# Substitutions in a minibinder against a HAD family hydrolase

The binder covers a surface of its target, a HAD family hydrolase, that is built mostly from loops. Tyrosine and phenylalanine rings lie alongside valine and proline, several aspartates add negative charge, and a tryptophan, a leucine and an arginine form a further patch.

Target sequence: MTNASSDTERNIFFDVDYTLLGVDGSLRPLAREILQRLVDDGHQLYIWSGNGIRWRDIRKHDLESLVIDCIEKPVSDYVNAVAIMDVKPDLVVDDDLEIVAALGGVWARTYYFPNSRDTGMEDIYRVIQEWAQHGLSDDPQFRAPSRSL

The starting design is a 63-residue minibinder that meets this surface with two helices and a loop.

Starting sequence: MKPLSKILQKALFAVSKDAFQLAAEEGSDPFDEFKEIVEEHLSPYATEEEKEQLYEAFEKSLQ

Modelled complex:
């Protein structure tokens, strides 16, 4: 990509449980399609989880071509933990408000069980589009980071 | 009363966390938030008895 809009490639870190997968391990509606759109938009997608390295779940749902890496999520002190990581999130997507408020991102509605009417992934995409275009979003799910670091 | 299934025990934890976070953000009663989540999202997967157990479990956590 050679134009100025492609220079805004950003690292987006997705939580797994209750964000992409429900309690029973089912994939959230439109997750693959929306992750594909984010990749097509030029974003760099990472998976992180407090439950270890989740490549097994990512491969189970045929998502591996969309994800750069699966890493372990810090347990606490998110701002300081991220500061020393090799790859840092520009935006996190998570059902847990604590990490979203600390690092900036989308407070995703929690996905519990299979629900074909769930619009969570579409809402996440819309908020990310607004953030990518403007550096922020007015959507109630969006949170600016508590500090610039 | 039968114990909650393992899947509903996991759901109780997730719903409880969500209810407290929503209540804090909106200034609402966490029990009201909990009940709304259960009725909207868990009803197809829980019997009425299981829902009552979920409500009792959450209510005890408020003591």
């Amino acid at each position: 990509m050679t134009n100025a809009s492609s220079d805004t490639e950003r690292n987006i870190f997705f939580d797994v449980d209750y964000t992409l997968l429900g309690v029973d391990g089912s994939l959230r509606p439109l997750a693959r399609e929306i992750l594909q759109r984010l990749v097509d938009d030029g974003h760099q997608l990472y998976i992180w989880s407090g439950n270890g390295i989740r490549w097994r779940d990512i491969r189970k749902h045929d998502l591996e071509s969309l994800v750069i890496d699966c890493i372990e999520k810090p347990v606490s002190d998110y701002v300081n933990a991220v500061a020393i990581m090799d790859v840092k999130p520009d935006l996190v997507v998570d059902d847990d408000l604590e990490i979203v408020a600390a690092l900036g991102g989308v407070w995703a509605r929690t996905y519990y069980f299979p629900n074909s009417r769930d619009t969570g992934m579409e809402d996440i995409y819309r908020v990310i589009q607004e953030w990518a275009q403007h550096g922020l979003s007015d959507d109630p799910q969006f949170r600016a980071p508590s500090r610039s670091l | 009363m039968k114990p909650l299934s393992k899947i509903l025990q996991k759901a109780l934890f997730a719903v409880s966390k969500d209810a407290f976070q929503l209540a804090a953000e909106e200034g609402s009663d966490p029990f009201d938030e909990f009940k709304e989540i259960v009725e909207e999202h868990l009803s197809p997967y829980a019997t009425e008895e299981e829902k009552e157990q979920l409500y009792e479990a959450f209510e005890k956590s408020l003591q």

All structures and effects described here are computed predictions, and none has been measured. Each trial alters the best design so far and is compared with it. Substitutions are always in the binder, and target residues are identified as such.

## Trial 1: A14H

Q: Would A14H tighten or loosen the grip on the target?

A: Loosen it greatly, the prediction says. A14, on the first helix, rests against the target's Y18 and Y112. With histidine, the binder cannot be placed reliably, perhaps because a polar ring is too bulky beside these tyrosines. Alanine stays.

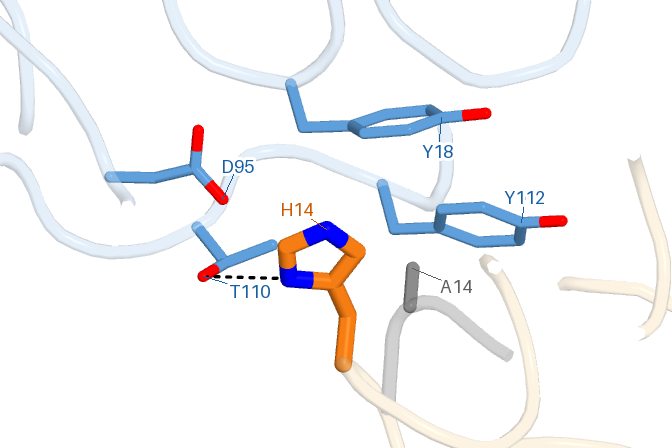
A14H with target residues Y18, D95, T110 and Y112; close-ups show the old side chain in gray, the new in orange and the target's residues in blue. Here and below, any dashes link polar atoms that lie close in one sampled model; the description keeps to bonds found in a majority of the models.

## Trial 2: L8F and H41I

Q: Do L8F and H41I improve complementarity at the interface?

A: No, predicted binding worsens sharply, and both are dropped. L8, on the first helix, has no lasting target contact, while H41, on the second, touches the target's Y112. The variant's binding arrangement is too uncertain to reveal new contacts, and neither substitution can be blamed alone.

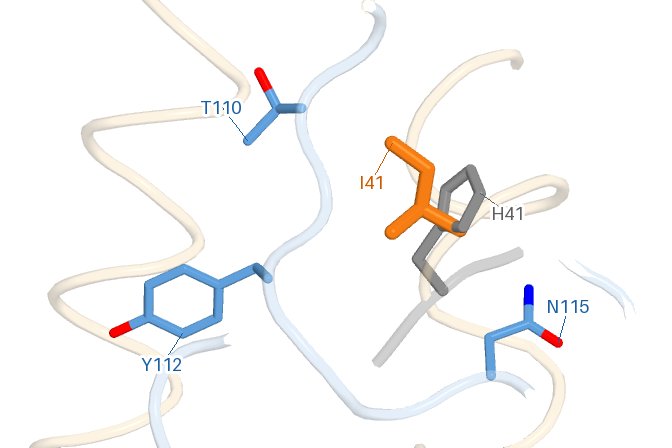
H41I with the target's T110, Y112 and N115.

## Trial 3: E26Y

Q: Is the E26Y variant likely to gain or lose affinity?

A: Likely to gain, by a large predicted margin. Glutamate at this first-helix position makes no consistent contact, whereas tyrosine lies against the target's W107. Pairing the aromatic rings plausibly buries more nonpolar surface. The binder's Q21 also shifts a hydrogen bond from target D96 to the backbone of target D95. E26Y is carried forward.

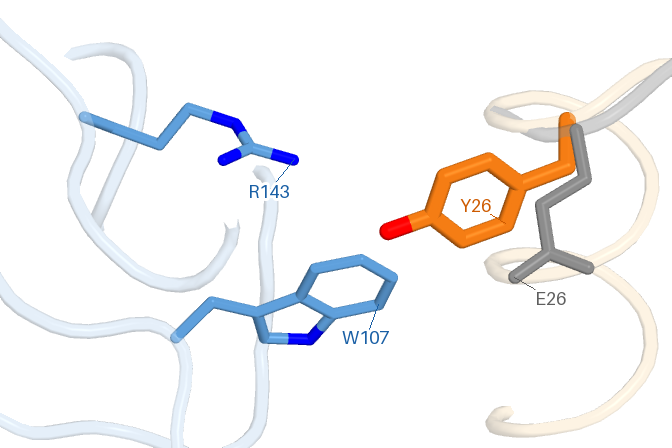
E26Y with the target's W107 and R143.

## Trial 4: Y26N

Q: Is Y26N better, worse or the same as the best design so far?

A: Worse, as modelled. Asparagine is short and polar, and it loses the contact with the target's W107. This supports the inference that the ring's reach and broad face matter here. Y26 stays.

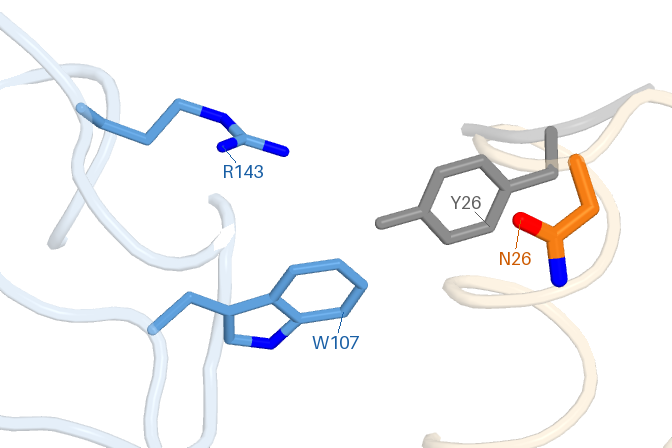
Y26N with the target's W107 and R143.

## Trial 5: L8I and E25M

Q: Would L8I with E25M tighten or loosen the grip?

A: Loosen it considerably, by prediction. Position 8 stays clear of the target. On the first helix, methionine keeps E25's contacts with target L97 and W107 but cannot form its salt bridge to target R143. The binder's Y26 also leaves W107, although its Q21 now touches L97. The losses may contribute, but so may placing the beta-branched I8 in a helix. Neither substitution is kept.

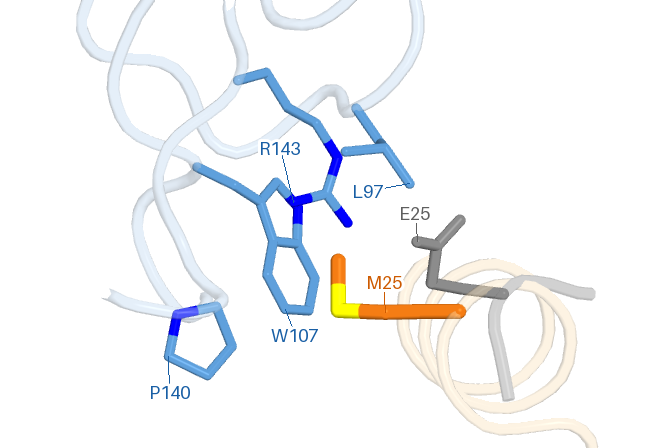
E25M with the target's L97, W107, P140 and R143.

## Trial 6: L42W

Q: Does L42W improve the fit to the target?

A: No, computed binding is far worse. Leucine and tryptophan both reach the target's Y112 and F113 from the second helix, but surrounding contacts rearrange: binder L8 meets target F113, and binder A11 parts from target V23. The large indole may force the binder to sit differently. L42 stays.

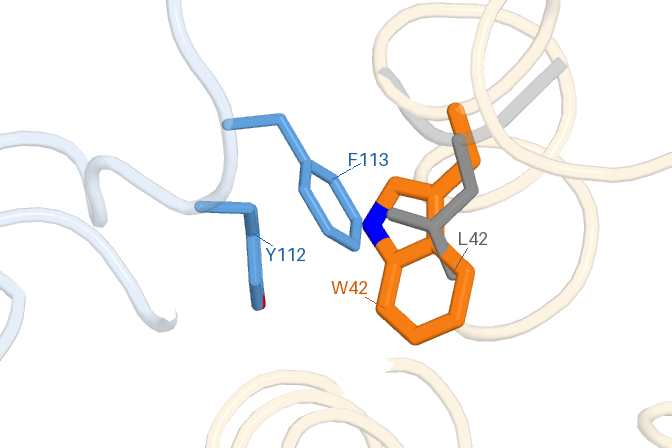
L42W with the target's Y112 and F113.

## Trial 7: F13A and A14V

Q: Is a variant with F13A and A14V likely to gain or lose affinity?

A: It is predicted to gain, and both substitutions are carried forward. Position 13 has no regular target contact before or after. V14 keeps alanine's partners, target Y18 and Y112, while the binder's D18 gains a hydrogen bond to target T110 and nears the like-charged target D95. Valine may fill a space too tight for histidine, but its effect cannot be separated from that of F13A.

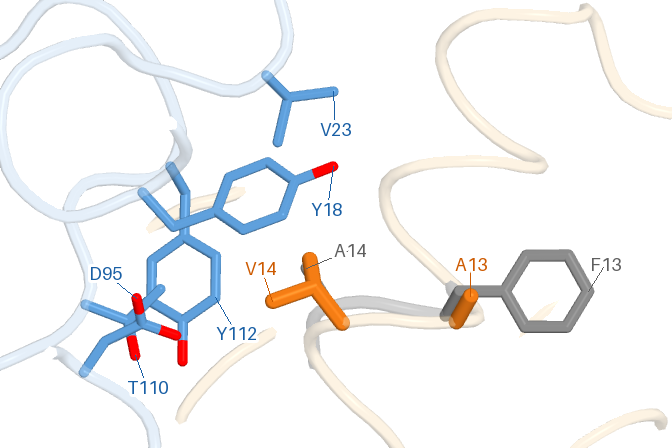
A14V and F13A with the target's Y18, V23, D95, T110 and Y112.

## Trial 8: E25R and Y45R

Q: Is the variant with E25R and Y45R better, worse or the same for binding?

A: Much worse in the prediction. R25 touches target W107 and P140 and hydrogen bonds to the latter's backbone, but it replaces the salt bridge to target R143 with a like-charge encounter. In the binder's loop, R45 retains target F113 while losing tyrosine's packing and backbone hydrogen bond with target P114. Either change could be costly, and both are dropped.

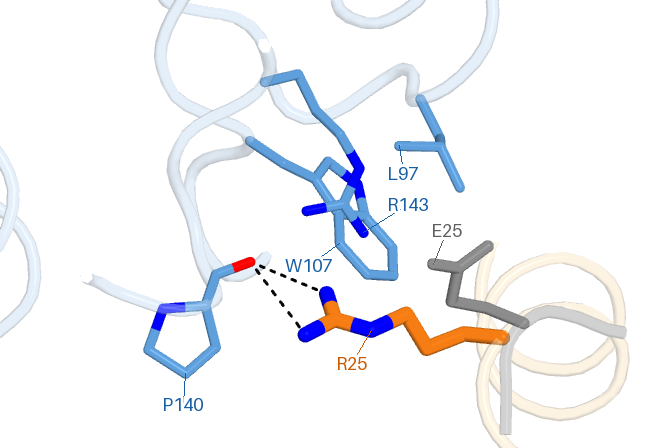
E25R with the target's L97, W107, P140 and R143.

## Trial 9: D18Q

Q: Would D18Q tighten or loosen the hold on the target?

A: Likely neither, as predicted binding is about the same. Glutamine on the first helix keeps the hydrogen bond and packing with target T110. It removes a negative charge near target D95 but gives up the hydrogen bond to target Y112, and these effects may cancel. The binder keeps D18.

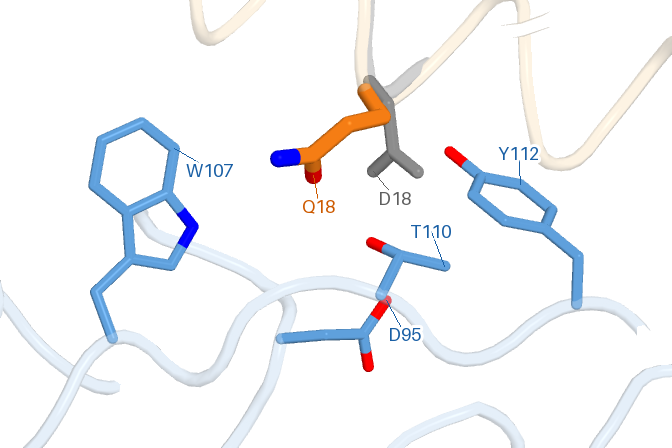
D18Q with the target's D95, W107, T110 and Y112.

## Trial 10: V15F

Q: Does V15F improve complementarity with the target?

A: No, predicted binding falls steeply. V15, on the first helix, sits against the target's Y112. Phenylalanine leaves no dependable picture of the complex, which suggests there is too little room for another ring. V15F is discarded.

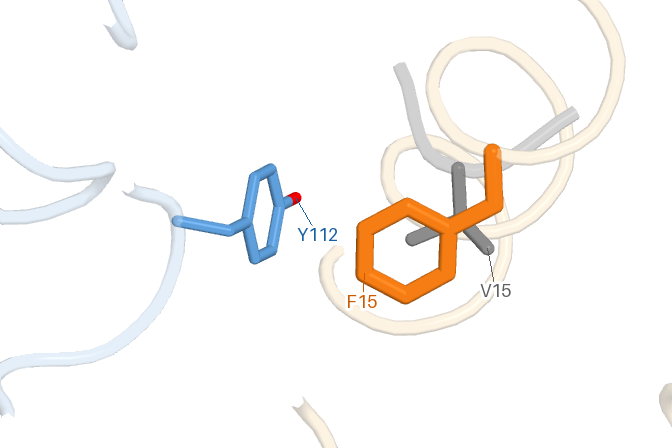
V15F with the target's Y112.

## Trial 11: H41V

Q: Is H41V likely to raise or lower affinity?

A: It is expected to lower it. Valine still touches the target's Y112, but may cover the ring less well than histidine's longer, flat side chain. Several first-helix contacts also shift, including loss of the hydrogen bond from binder Q21 to target D96, so the cause is uncertain. H41 stays.

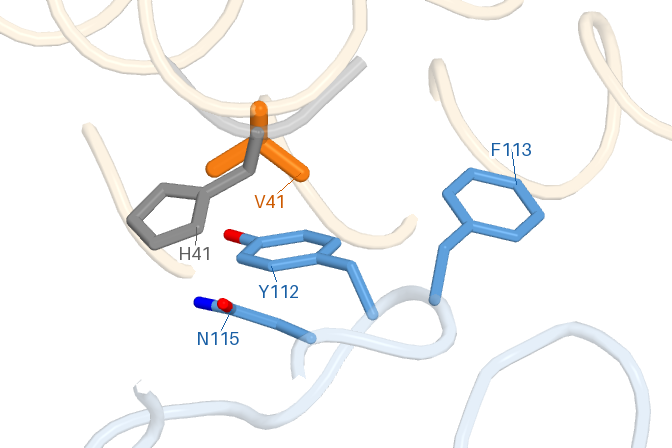
H41V with the target's Y112, F113 and N115.

## Trial 12: V15A

Q: Is V15A better, worse or the same as the best design so far?

A: Better, as computed. Alanine still meets target Y112, and the binder's K10, V14 and D18 gain packing against the target's Y18, V23 and Y112, respectively. Binder D18 also moves away from target D95, though it loses packing with target T110. Taken with V15F, this suggests that a small side chain lets the helix settle closer. V15A is carried forward.

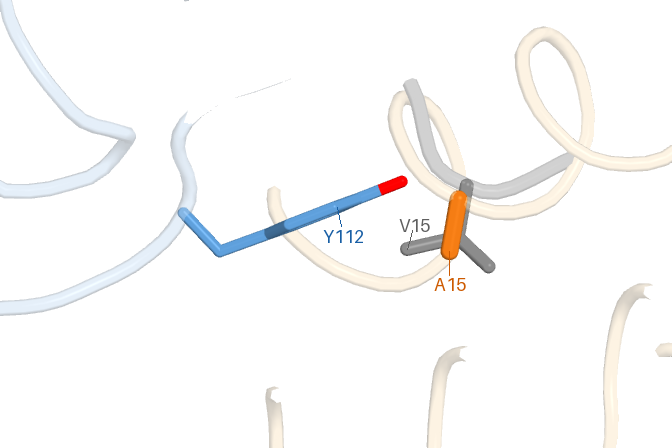
V15A with the target's Y112.

## Trial 13: I7K

Q: Would I7K tighten or loosen the grip?

A: Likely neither, according to the prediction. I7, early in the first helix, touches the target's V23, D24 and F113, and lysine keeps the latter two. New contacts from binder A11 to target V23 and from binder L8 to target F113 may make up the difference. I7 stays.

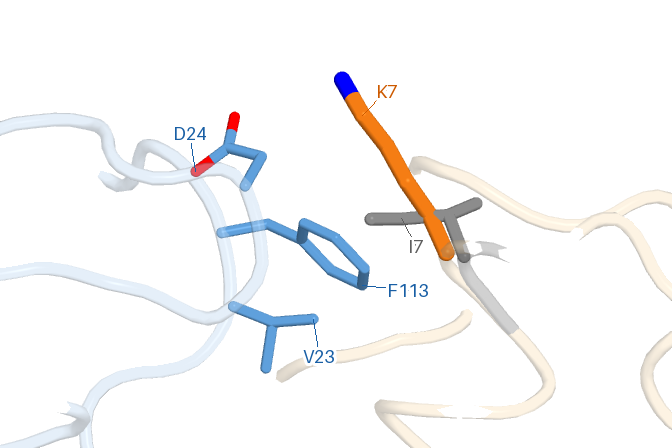
I7K with the target's V23, D24 and F113.

## Trial 14: I37L

Q: Does I37L improve the fit at the interface?

A: No, modelled binding is essentially unchanged. Isoleucine on the second helix rests against target Y112, whereas leucine only grazes it, and binder D18 stops packing against that ring too. These contacts appear to contribute little. I37 stays.

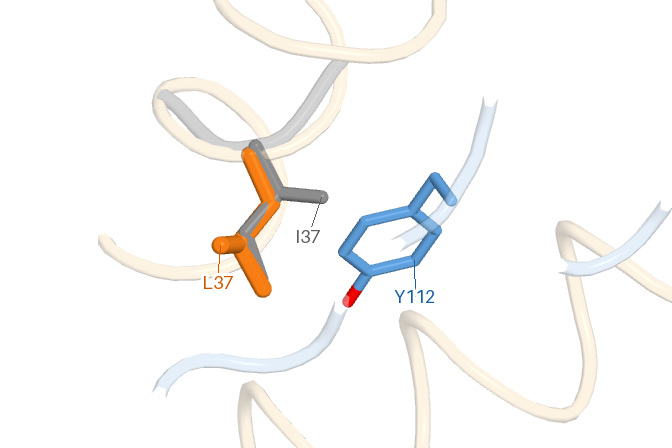
I37L with the target's Y112.

## Trial 15: F31L

Q: Is the F31L variant likely to gain or lose affinity?

A: Likely neither; predicted affinity holds. Neither side chain engages the target consistently from this second-helix position. The hydrogen bond between binder D18 and target T110 disappears without evident cost. F31 stays.

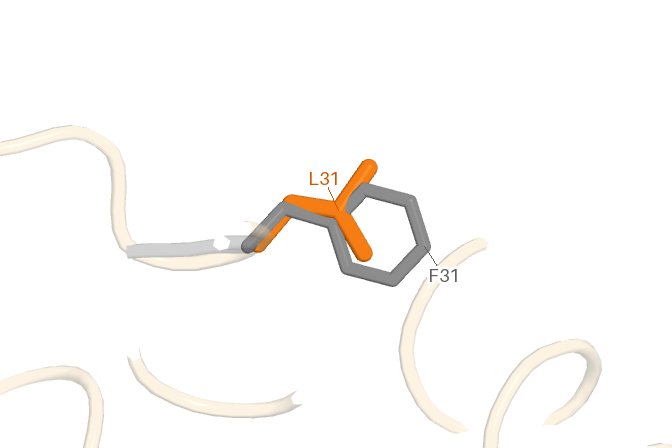
F31L, with no target residue close enough to be drawn.

## Trial 16: I7L and Y45F

Q: Is the variant with I7L and Y45F better, worse or the same for binding?

A: About the same, by prediction. L7 preserves the contacts with target V23, D24 and F113. F45 lacks the hydroxyl that bonds to the backbone of target P114, but its ring lies against both that proline and F113. Similar nonpolar coverage may explain the tolerance. Neither substitution is kept.

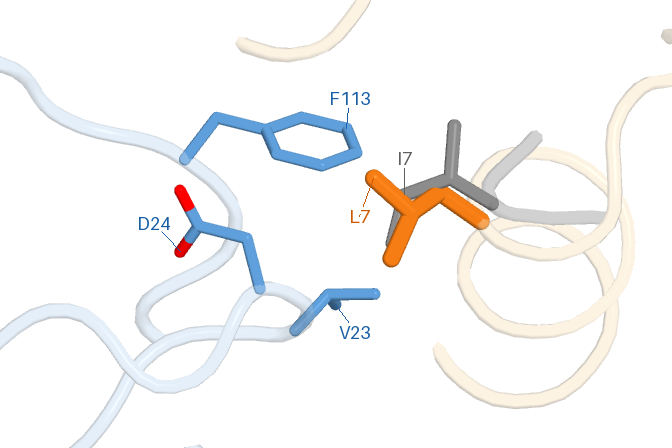
I7L with the target's V23, D24 and F113.

## Trial 17: E25V

Q: Would E25V tighten or loosen the hold on the target?

A: Likely neither, as computed binding hardly moves. Valine touches target W107 but loses target L97 and the salt bridge to target R143. Binder Y26 also leaves W107, while binder D18 and Q21 gain packing against target T110 and L97, respectively. The salt bridge and Y26 contact vanish in trial 5 too, so their loss alone does not explain that steep decline. E25 stays.

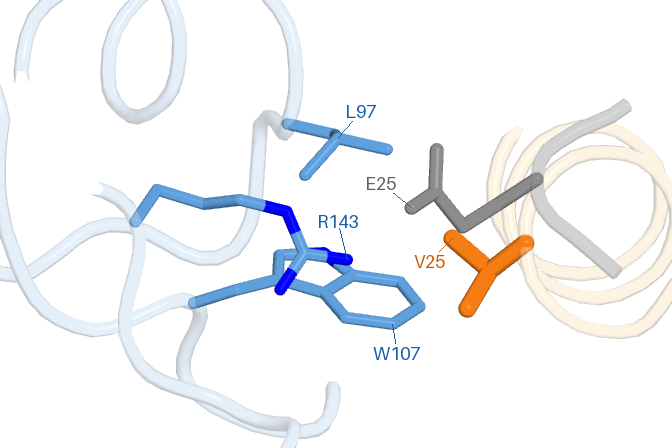
E25V with the target's L97, W107 and R143.

## Trial 18: K10W and Q21Y

Q: Do K10W and Q21Y improve complementarity?

A: No, predicted binding worsens. On the first helix, W10 keeps contact with target Y18 and V23, trading a hydrogen bond to V23's backbone for one to Y18. Y21 bonds to target D96 and touches target D96, L97 and W107, but forfeits glutamine's bonds to the target backbone at D95 and L97. Binder V14, E25 and Y26 all lose contacts, suggesting that added bulk displaces neighbours. Neither substitution is tested alone, and both are dropped.

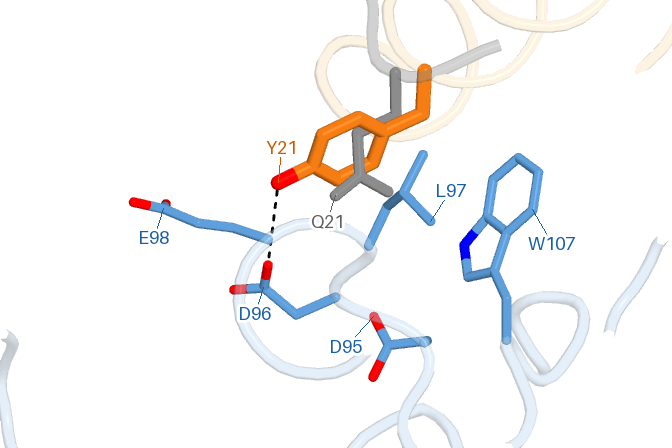
Q21Y with the target's D95, D96, L97, E98 and W107.

## Trial 19: A11Y

Q: Is the A11Y variant likely to gain or lose affinity?

A: It is predicted to lose affinity. A11, on the first helix, touches target F113. Tyrosine reaches target Y112 as well, but the binder's L42 loses its contact with Y112. The new ring may simply displace a better-fitting partner. A11 stays.

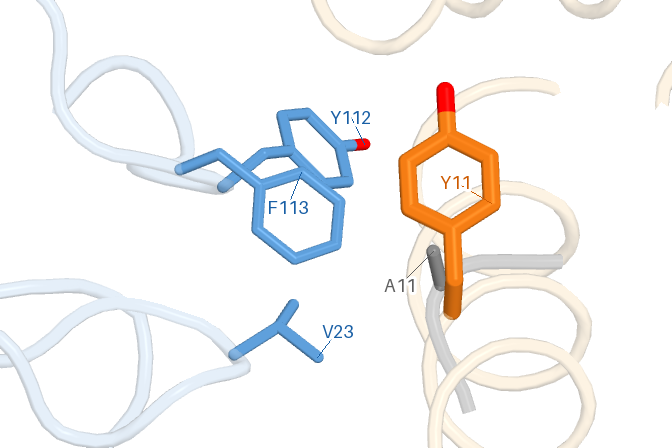
A11Y with the target's V23, Y112 and F113.

## The best design overall

The best design carries F13A, A14V, V15A and E26Y. Its interface is confidently modelled, and it is predicted to bind far better than the start.

Final sequence: MKPLSKILQKALAVASKDAFQLAAEYGSDPFDEFKEIVEEHLSPYATEEEKEQLYEAFEKSLQ

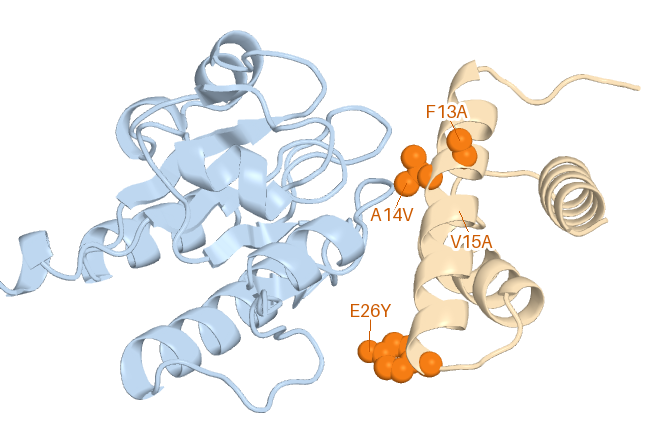
The whole final complex, with the target in pale blue, the binder in pale orange and side chains that differ from the start as orange spheres.

## What this target wants from a binder

The predictions favor small side chains where the first helix crosses the target's Y18, Y112 and F113: alanine at binder positions 11 and 15, and valine at 14, tested only alongside F13A. A ring at any of these three positions fares worse. On the second helix, the predictions prefer histidine to valine at 41 and leucine to tryptophan at 42, both against target Y112.

Beside target W107, a ring is welcome: tyrosine at binder position 26 gives the largest predicted gain. The binder's K10, K17, D18 and Q21 supply polar contacts, and replacing K10 and Q21 together with aromatics is disfavored. Position 25 accepts glutamate or valine, while variants with methionine or arginine there, each carrying a second substitution, fare far worse.

Binder position 45 appears to suit tyrosine or phenylalanine against target F113 and P114, and positions 7, 18, 31 and 37 tolerate the substitutions tried. Overall, the predictions favor aromatic contacts at the ends of the interface and disfavor extra bulk around the target's Y112.